# Nanobody edits at the interface with Csm2

The target was CRISPR type III A-associated protein Csm2 from Candidatus Levybacteria, possibly a single domain of it.

Target sequence: MTKQKLTKAQEIGLLFEELQSFEDTDFLYISPDIKELRNKVFYVHTRLETSIDSEITRYLREPYKTFKGNKEKRQEMARRTYDLLEGMSYSKKVNFIEEKKLLDMALIQKLKKLNTIRNYFSHPRTFMDKLNEYRDDNKFIEILRFLINVYSEFNKLAGERLKEFDEEDKINSD

Starting nanobody, numbered sequentially along the chain: QVQLQESGGGLVQPGGSLRLSCAASGTTFEYSIMGWYRQAPGKERELVASISAFGNTKYAESVEGRFTISRDNVKNTLYLQMNSLKPEDTAMYYCRDRYSDSWGQGTQVTVSS

In silico complex, binder last:
């Protein structure tokens, strides 16, 4: 072996290979397609949680108009919002959205369905129970179409929020 | 508290490029709508570009196709890539966190031959 030590990038690559070898020999084989589906479910869930956090933050800053010209109070509200959201689960955030009626019920039901699907992939017992179902091409397609749909809905909502702030900015210049 | 610090401004020739950065601390940065504004001497401050927490972007007509706003929620940093710069882009550029109504102190961009 050479005298030269591995770079950090080389070491990281070898560590990933070692972890992969455990999966390759795992008694419970998971196909690459199902692994990729799981990755997409987690990705969309994370992205929608960011959108939920933004909607709750938008709601909690509504008193901002009454704090116009009071920089310290606006800063305190932003800090308290951050602390609140860091302590809440996805489910608690969706319950908050529903309780405060911040989104229509159709979107809320999609957020709940997404969380149910995500939980199937997160728990070993439920995931193993679902492996055969996910090998069904029709079910696989159904989940992918749902992920695309819910992502598109929240992408559209985010665009609407940008327009809203543009209009506020023109009226409420500081 | 919420603090925003811009950097990356400077003097550049027409047609050149600059990349502005805005480092945020003590903030709801990852949940907020962020924006870049600019103000030339004797003019009103104007919105240049905005980006939602979800990543949707919007640009002023005068900069669309030339400027790109982006965000890195891991580093809590907002960026503005400015290409094909024109003398009309000369201004003080400000970063803003819309939800905390926080502003940076600005970074000067001067486009001159």
């Amino acid at each position: 072996m050479t005298k030269q030590k591995l770079t950090k990038a080389q070491e990281i690559g070898l560590l990933f290979e070692e972890l992969q070898s455990f999966e390759d020999t795992d008694f419970l084989y998971i196909s690459p397609d199902i692994k990729e589906l799981r990755n997409k479910v987690f990705y969309v869930h994370t992205r929608l949680e960011t959108s939920i956090d933004s909607e709750i933050t938008r709601y909690l800053r509504e008193p901002y108009k009454t704090f116009k010209g009071n920089k310290e109070k606006r800063q305190e509200m932003a800090r308290r919002t951050y602390d609140l959201l860091e302590g809440m689960s996805y489910s608690k955030k969706v319950n908050f959205i529903e309780e405060k009626k911040l989104l229509d019920m159709a979107l809320i039901q999609k957020l709940k369905k997404l969380n149910t699907i995500r939980n199937y992939f997160s728990h070993p017992r439920t995931f193993m129970d679902k492996l055969n179902e996910y090998r069904d091409d029709n079910k696989f397609i159904e989940i992918l179409r749902f992920l695309i749909n819910v992502y598109s809905e929240f992408n559209k909502l985010a665009g609407e929020r940008l327009k809203e702030f543009d209009e506020e900015d023109k009226i409420n210049s500081d | 508290q919420v603090q925003l610090q811009e950097s990356g401004g400077g003097l550049v020739q027409p047609g050149g490029s600059l990349r502005l950065s805005c480092a945020a601390s003590g903030t709801t940065f990852e949940y907020s709508i962020m924006g870049w504004y600019r103000q030339a001497p004797g003019k009103e401050r104007e919105l240049v570009a905005s980006i939602s927490a979800f990543g949707n972007t919007k640009y002023a007509e005068s900069v669309e196709g030339r400027f790109t706003i982006s965000r890195d929620n891991v580093k809590n940093t907002l960026y503005l890539q400015m290409n094909s710069l024109k003398p009309e882009d000369t201004a003080m550029y400000y970063c803003r966190d819309r939800y905390s109504d926080s502003w940076g102190q600005g970074t000067q961009v001067t486009v001159s031959s």

All structures and binding effects described here came from computation rather than experiment.

## 1. G55Y, R96N and Y99P

The variant combining G55Y, R96N and Y99P ranked lower than the starting design and could not be placed reliably on the target. Framing the loss by its parts, G55 in CDR2 had only grazed target R47, whereas in CDR3, R96 had formed a salt bridge with target D169. Y99 had hydrogen-bonded to target S54 and rested against T57, R58, R61 and F165. No single edit could be blamed.

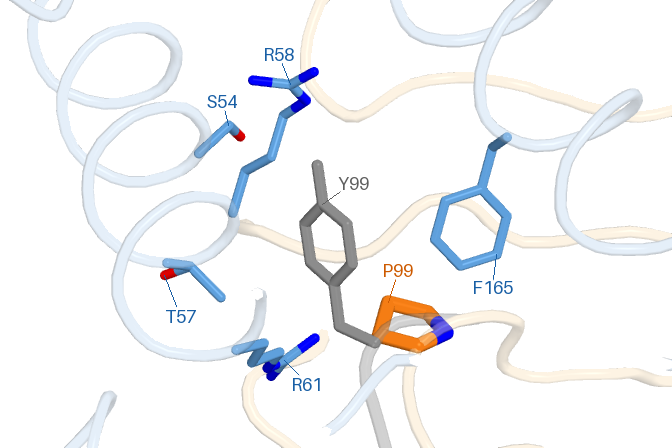
Y99P near target S54, T57, R58, R61 and F165, with the old side chain gray, the new one orange and target residues blue. Only one of the repeated predictions is pictured each time, with dashes for its possible hydrogen bonds; a bond that most other predictions lack is treated as absent in the text.

## 2. T57I

T57I, in CDR2, came out behind in the prediction, with an uncertain binding mode. The threonine had made only marginal contact with target L162, so the contacts did not explain the result.

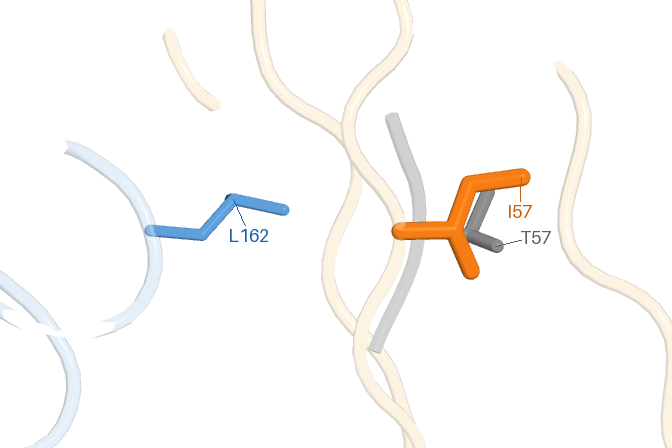
T57I beside target L162, with the variant laid onto the earlier design's pose.

## 3. D101N

D101N, in CDR3, was predicted to impair binding and left the pose unresolved. The aspartate had formed a salt bridge with target R74 while lying near the like-charged D174. Losing the attraction probably outweighed any relief from repulsion.

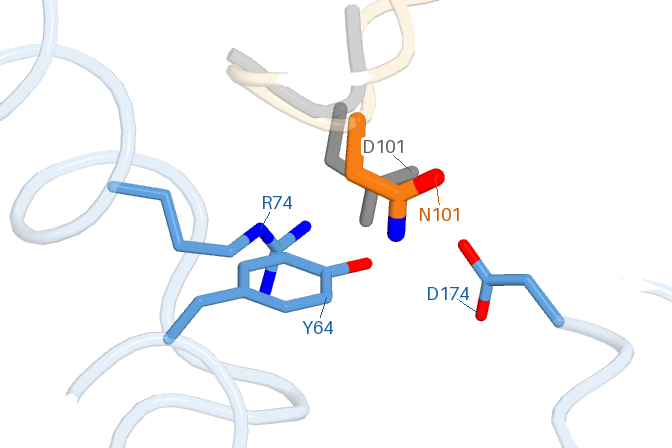
D101N near target Y64, R74 and D174, with the variant laid onto the earlier design's pose.

## 4. S52A

S52A, in CDR2, was predicted to improve binding and became the current lead. Both serine and alanine sat against target L162. Removing the hydroxyl plausibly gave that leucine a better-matched, nonpolar neighbour without adding bulk.

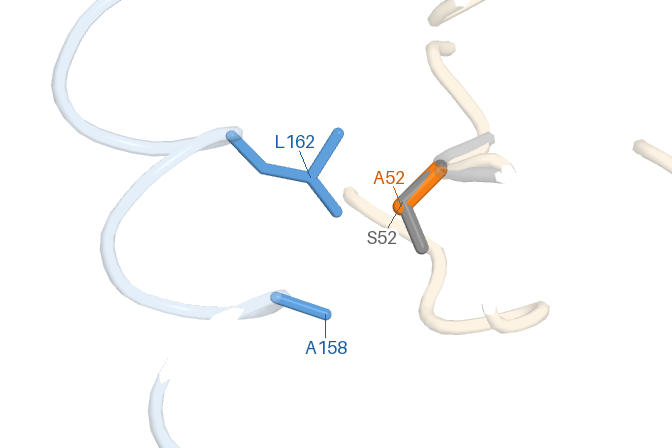
S52A beside target A158 and L162.

## 5. D101N

Repeated on the current lead, D101N ranked far lower, again without a dependable pose. Asparagine is close to aspartate in size but neutral, which pointed to the charge pairing with target R74 as the feature that mattered at this stage.

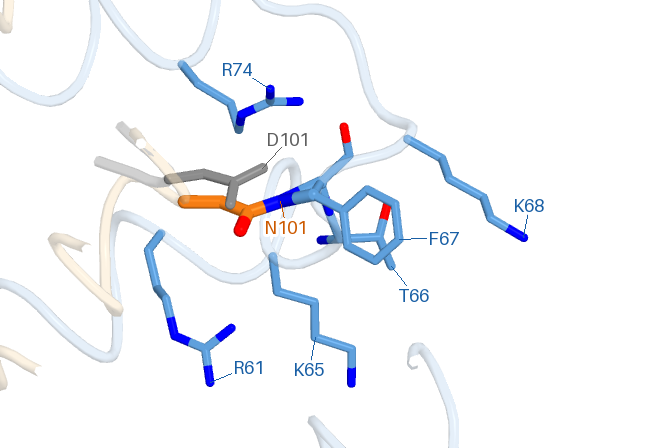
D101N near target R61, F67 and R74.

## 6. S50N, F54S and S102Y

Together, S50N, F54S and S102Y were far inferior by the score, and no trustworthy complex emerged. In CDR2, S50 had lain at the fringe of target L162 and D166, while F54 had contacted a broad patch including target R47, L48, Y151, F154 and A158. S102 in CDR3 had hydrogen-bonded to target Q75. The three effects could not be separated.

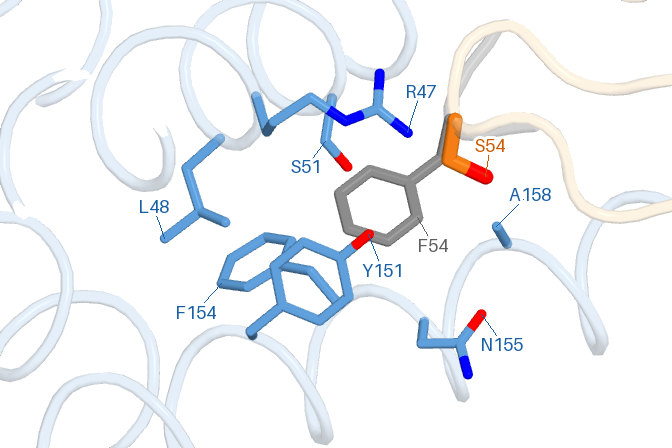
F54S near target R47, L48, Y151, F154 and A158, with the variant laid onto the earlier design's pose.

## 7. Y99F

Y99F came out behind the current lead. The ring stayed against target T57 and R61, and the backbone gained a hydrogen bond to R61. However, the hydrogen bond to target S54 disappeared, along with packing against S54, R58 and F165. The tyrosine hydroxyl may have held the ring where it could reach all of these residues.

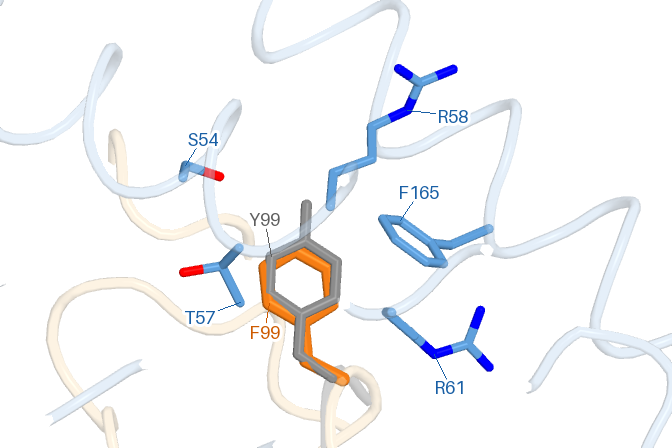
Y99F among target S54, T57, R58, R61 and F165.

## 8. D101G

D101G ranked lower, and its placement on the target was unreliable. Glycine removed the side chain that had packed against target R74 and paired with its charge, again suggesting that this lead depended on the salt bridge.

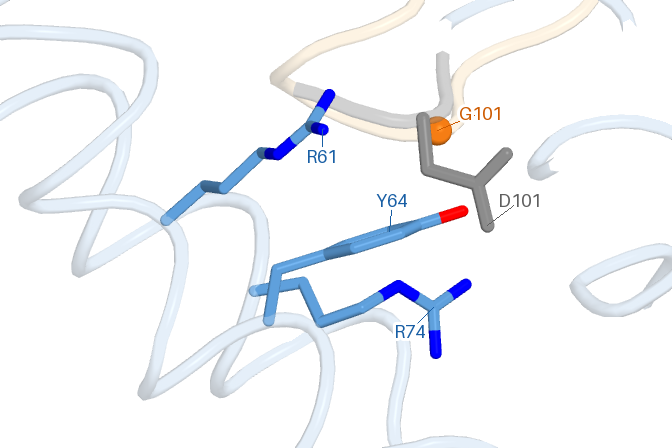
D101G near target R61, Y64 and R74.

## 9. Y99N

Y99N was predicted to impair binding and gave no well-defined pose. Asparagine can form hydrogen bonds but lacks tyrosine's reach and flat surface. Taken with Y99F, this suggested that the site around target S54, R61 and F165 needed both ring and hydroxyl.

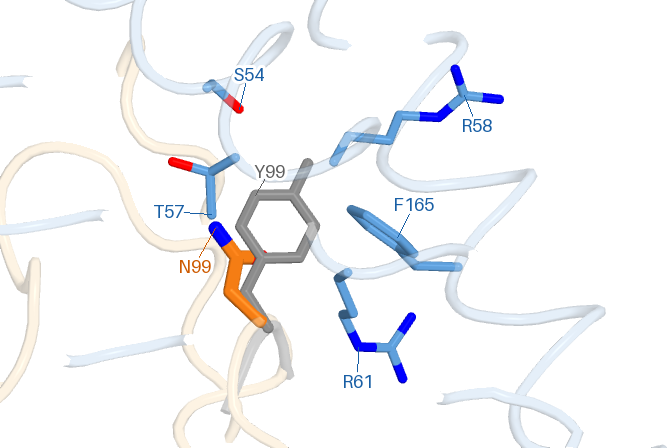
Y99N among target S54, T57, R58, R61 and F165.

## 10. T57I

On the current lead, T57I was inferior by the score. Isoleucine, like threonine, only skimmed target L162, and the neighbouring binder residue K58 lost its packing against target D166. The added hydrophobic bulk apparently found nothing useful to cover.

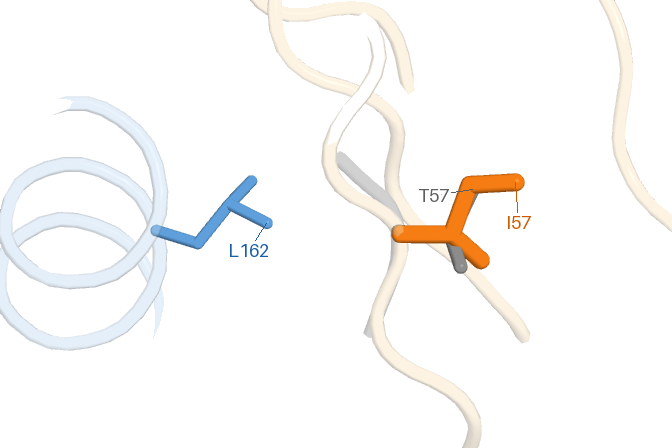
T57I beside target L162.

## 11. T28I, Y31V and Y99F

The combination of T28I, Y31V and Y99F came out behind, with its binding mode in doubt. In CDR1, T28 had touched target A78, while Y31 had lain against target D53, Y82 and L85 and hydrogen-bonded to E86. Valine could hardly span that surface, but Y99F had already ranked lower alone, so the cost of the CDR1 edits remained unknown.

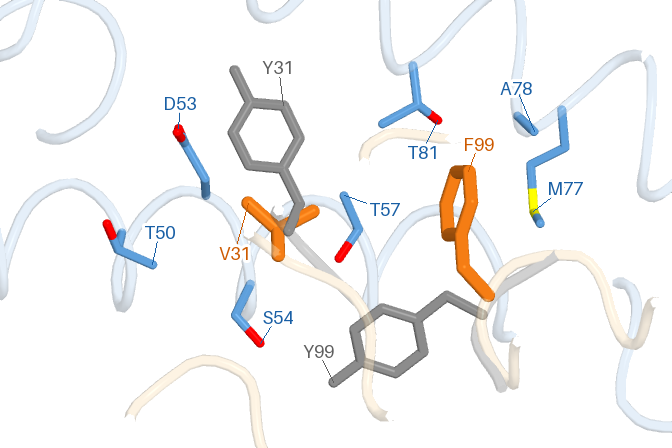
Y99F and Y31V near target D53, S54, T57 and T81.

## 12. T27Y

T27Y, in CDR1, ranked about level with the current lead and was not kept. Threonine had brushed target Y82, and tyrosine made no consistent contact, so the position seemed to contribute little.

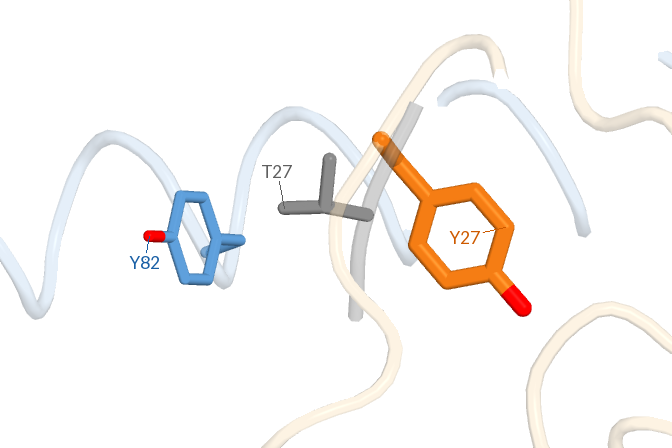
T27Y near target Y82.

## 13. S100W

S100W, in CDR3, was predicted to improve binding by a large margin and became the current lead. Serine had scarcely reached target R74 and A78. Tryptophan lay against target T57, R61, Y64, M77, A78 and T81, and its backbone hydrogen-bonded to R74. The large indole ring probably filled a helical surface that had been left uncovered.

Nearby, binder R98 gained a salt bridge with target D166. The losses included binder D101's packing against target R74 and binder S102's hydrogen bond to target Q75.

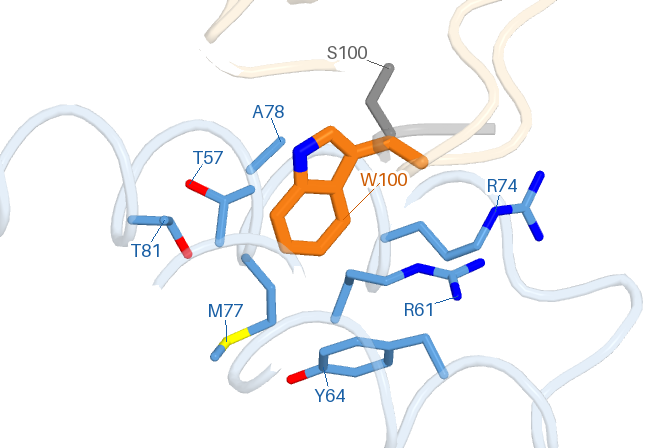
S100W among target T57, R61, Y64, R74, M77, A78 and T81.

## 14. F54E

F54E left predicted binding essentially unchanged and was not adopted. Glutamate gave up contacts with target Y151, F154 and N155, stayed against R47 and A158, and hydrogen-bonded to S51. Polar contact may have offset the lost aromatic packing, so the phenylalanine was replaceable despite its broad footprint.

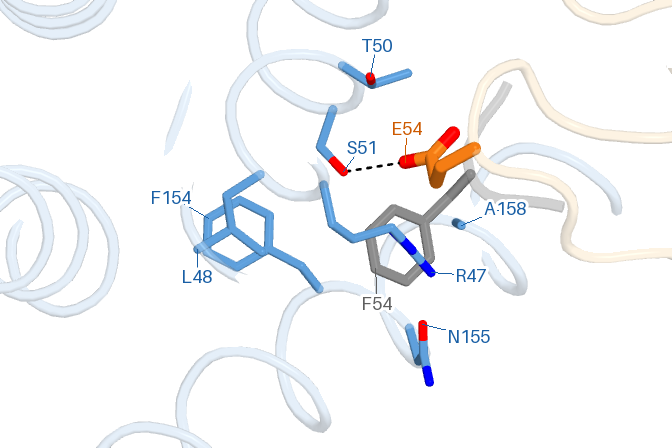
F54E near target R47, S51, F154, N155 and A158.

## 15. T28R

T28R ranked lower than the current lead. Arginine formed a salt bridge with target E86 but abandoned threonine's packing against T81 and Y82. A charge pair at the end of a flexible side chain, probably exposed to water, seemed a poor exchange for that close fit.

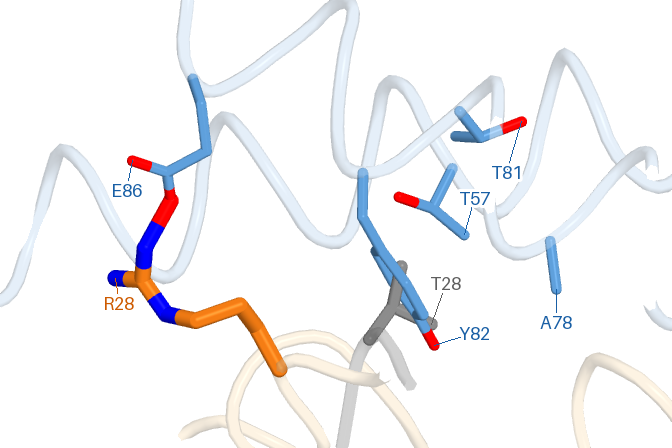
T28R near target T81, Y82 and E86.

## 16. T28L, Y31P and W100S

With T28L, Y31P and W100S, the variant came out far behind. L28 contacted target Y82 and L85, while P31 lost tyrosine's contacts with both and its hydrogen bond to E86. S100 only grazed target Q75 and A78. Given the earlier gain from S100W alone, its reversal probably accounted for much of the drop, although the CDR1 edits may have contributed.

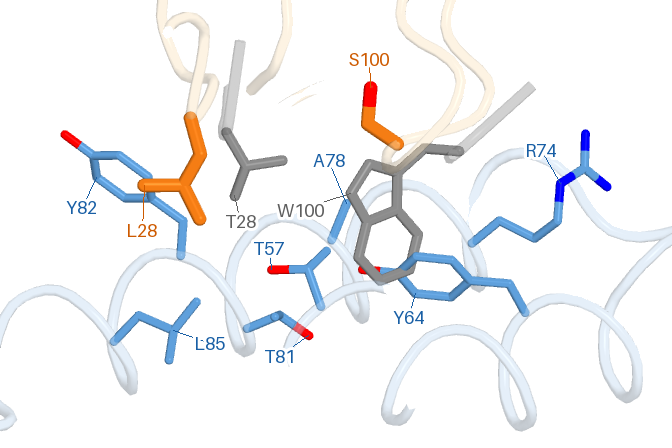
W100S and T28L near target T57, Y64, A78, T81, Y82 and L85.

## 17. R98N

R98N, in CDR3, was far inferior by the score. Arginine had formed salt bridges with target D166 and D169 and a hydrogen bond to the backbone of F165. Asparagine retained only the packing against F165, and binder Y31, F54 and N56 each lost a hydrogen bond. A long, positive side chain at this acidic patch appeared to steady the wider interface.

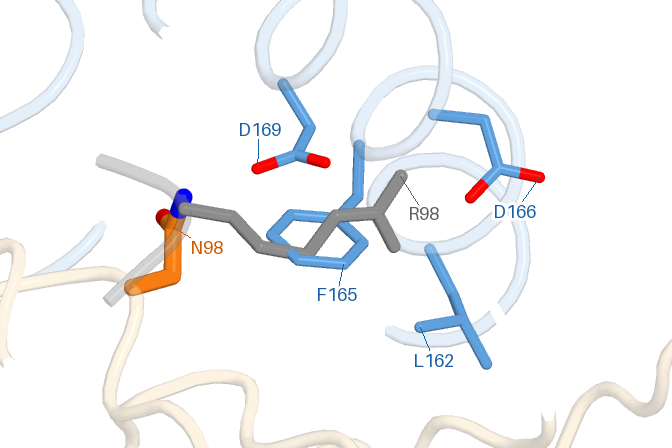
R98N near target L162, F165, D166 and D169.

## 18. F54E, T57R and D101G

The variant carrying F54E, T57R and D101G ranked higher and became the current lead. E54 lay against target R47, R57 remained marginal to target L162, and G101 lightly touched target F67 and R74. Elsewhere, binder Y37, K58 and R96 gained packing against target D169, K163 and F67, respectively.

No edit could be credited individually, and F54E alone had been neutral. By this stage D101 had held target R74 only through a backbone hydrogen bond, which may explain why glycine was now tolerated.

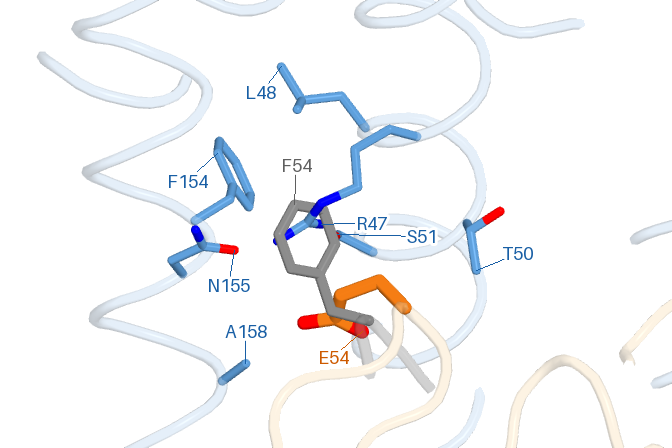
F54E near target R47, S51, F154 and A158.

## Final design and target preferences

The best design carried S52A, F54E, T57R, S100W and D101G. It ranked far higher than the starting nanobody, and its interface was predicted with confidence.

Final sequence: QVQLQESGGGLVQPGGSLRLSCAASGTTFEYSIMGWYRQAPGKERELVASIAAEGNRKYAESVEGRFTISRDNVKNTLYLQMNSLKPEDTAMYYCRDRYWGSWGQGTQVTVSS

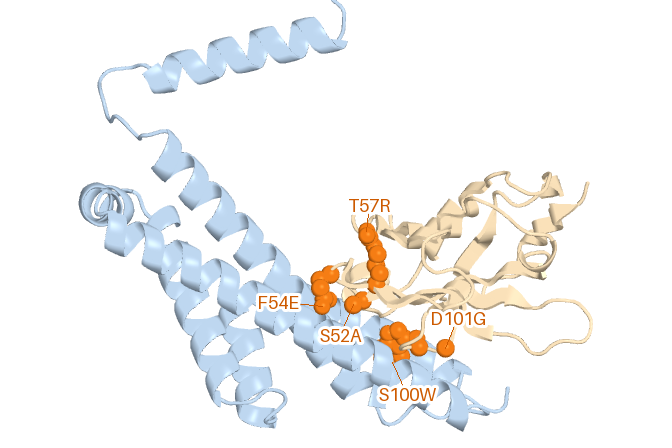
The final complex, with the target pale blue, the binder pale orange and side chains that differ from the start as orange spheres.

The predictions favored an interface built on three consecutive CDR3 residues. Position 98 needed a long, positive side chain for target D166 and D169. Position 99 favored tyrosine, with its ring against target R61 and F165 and a hydrogen bond to S54. Position 100 favored tryptophan across target T57, R61, M77, A78 and T81.

Around this core, small, nonpolar A52 suited target L162, and compact T28 suited target Y82. Binder Y31 covered target Y82 and L85, while binder K58 and R96 paired with target D166 and D169, although none of these three was tested alone. Binder position 54 accepted phenylalanine or glutamate.

The predictions disfavored shrinking binder residues 98 to 100, removing the Y99 hydroxyl, or placing arginine at 28 or isoleucine at 57. They also disfavored removing the charge at 101 while it paired with target R74. Glycine ranked well there only alongside W100 and two other edits.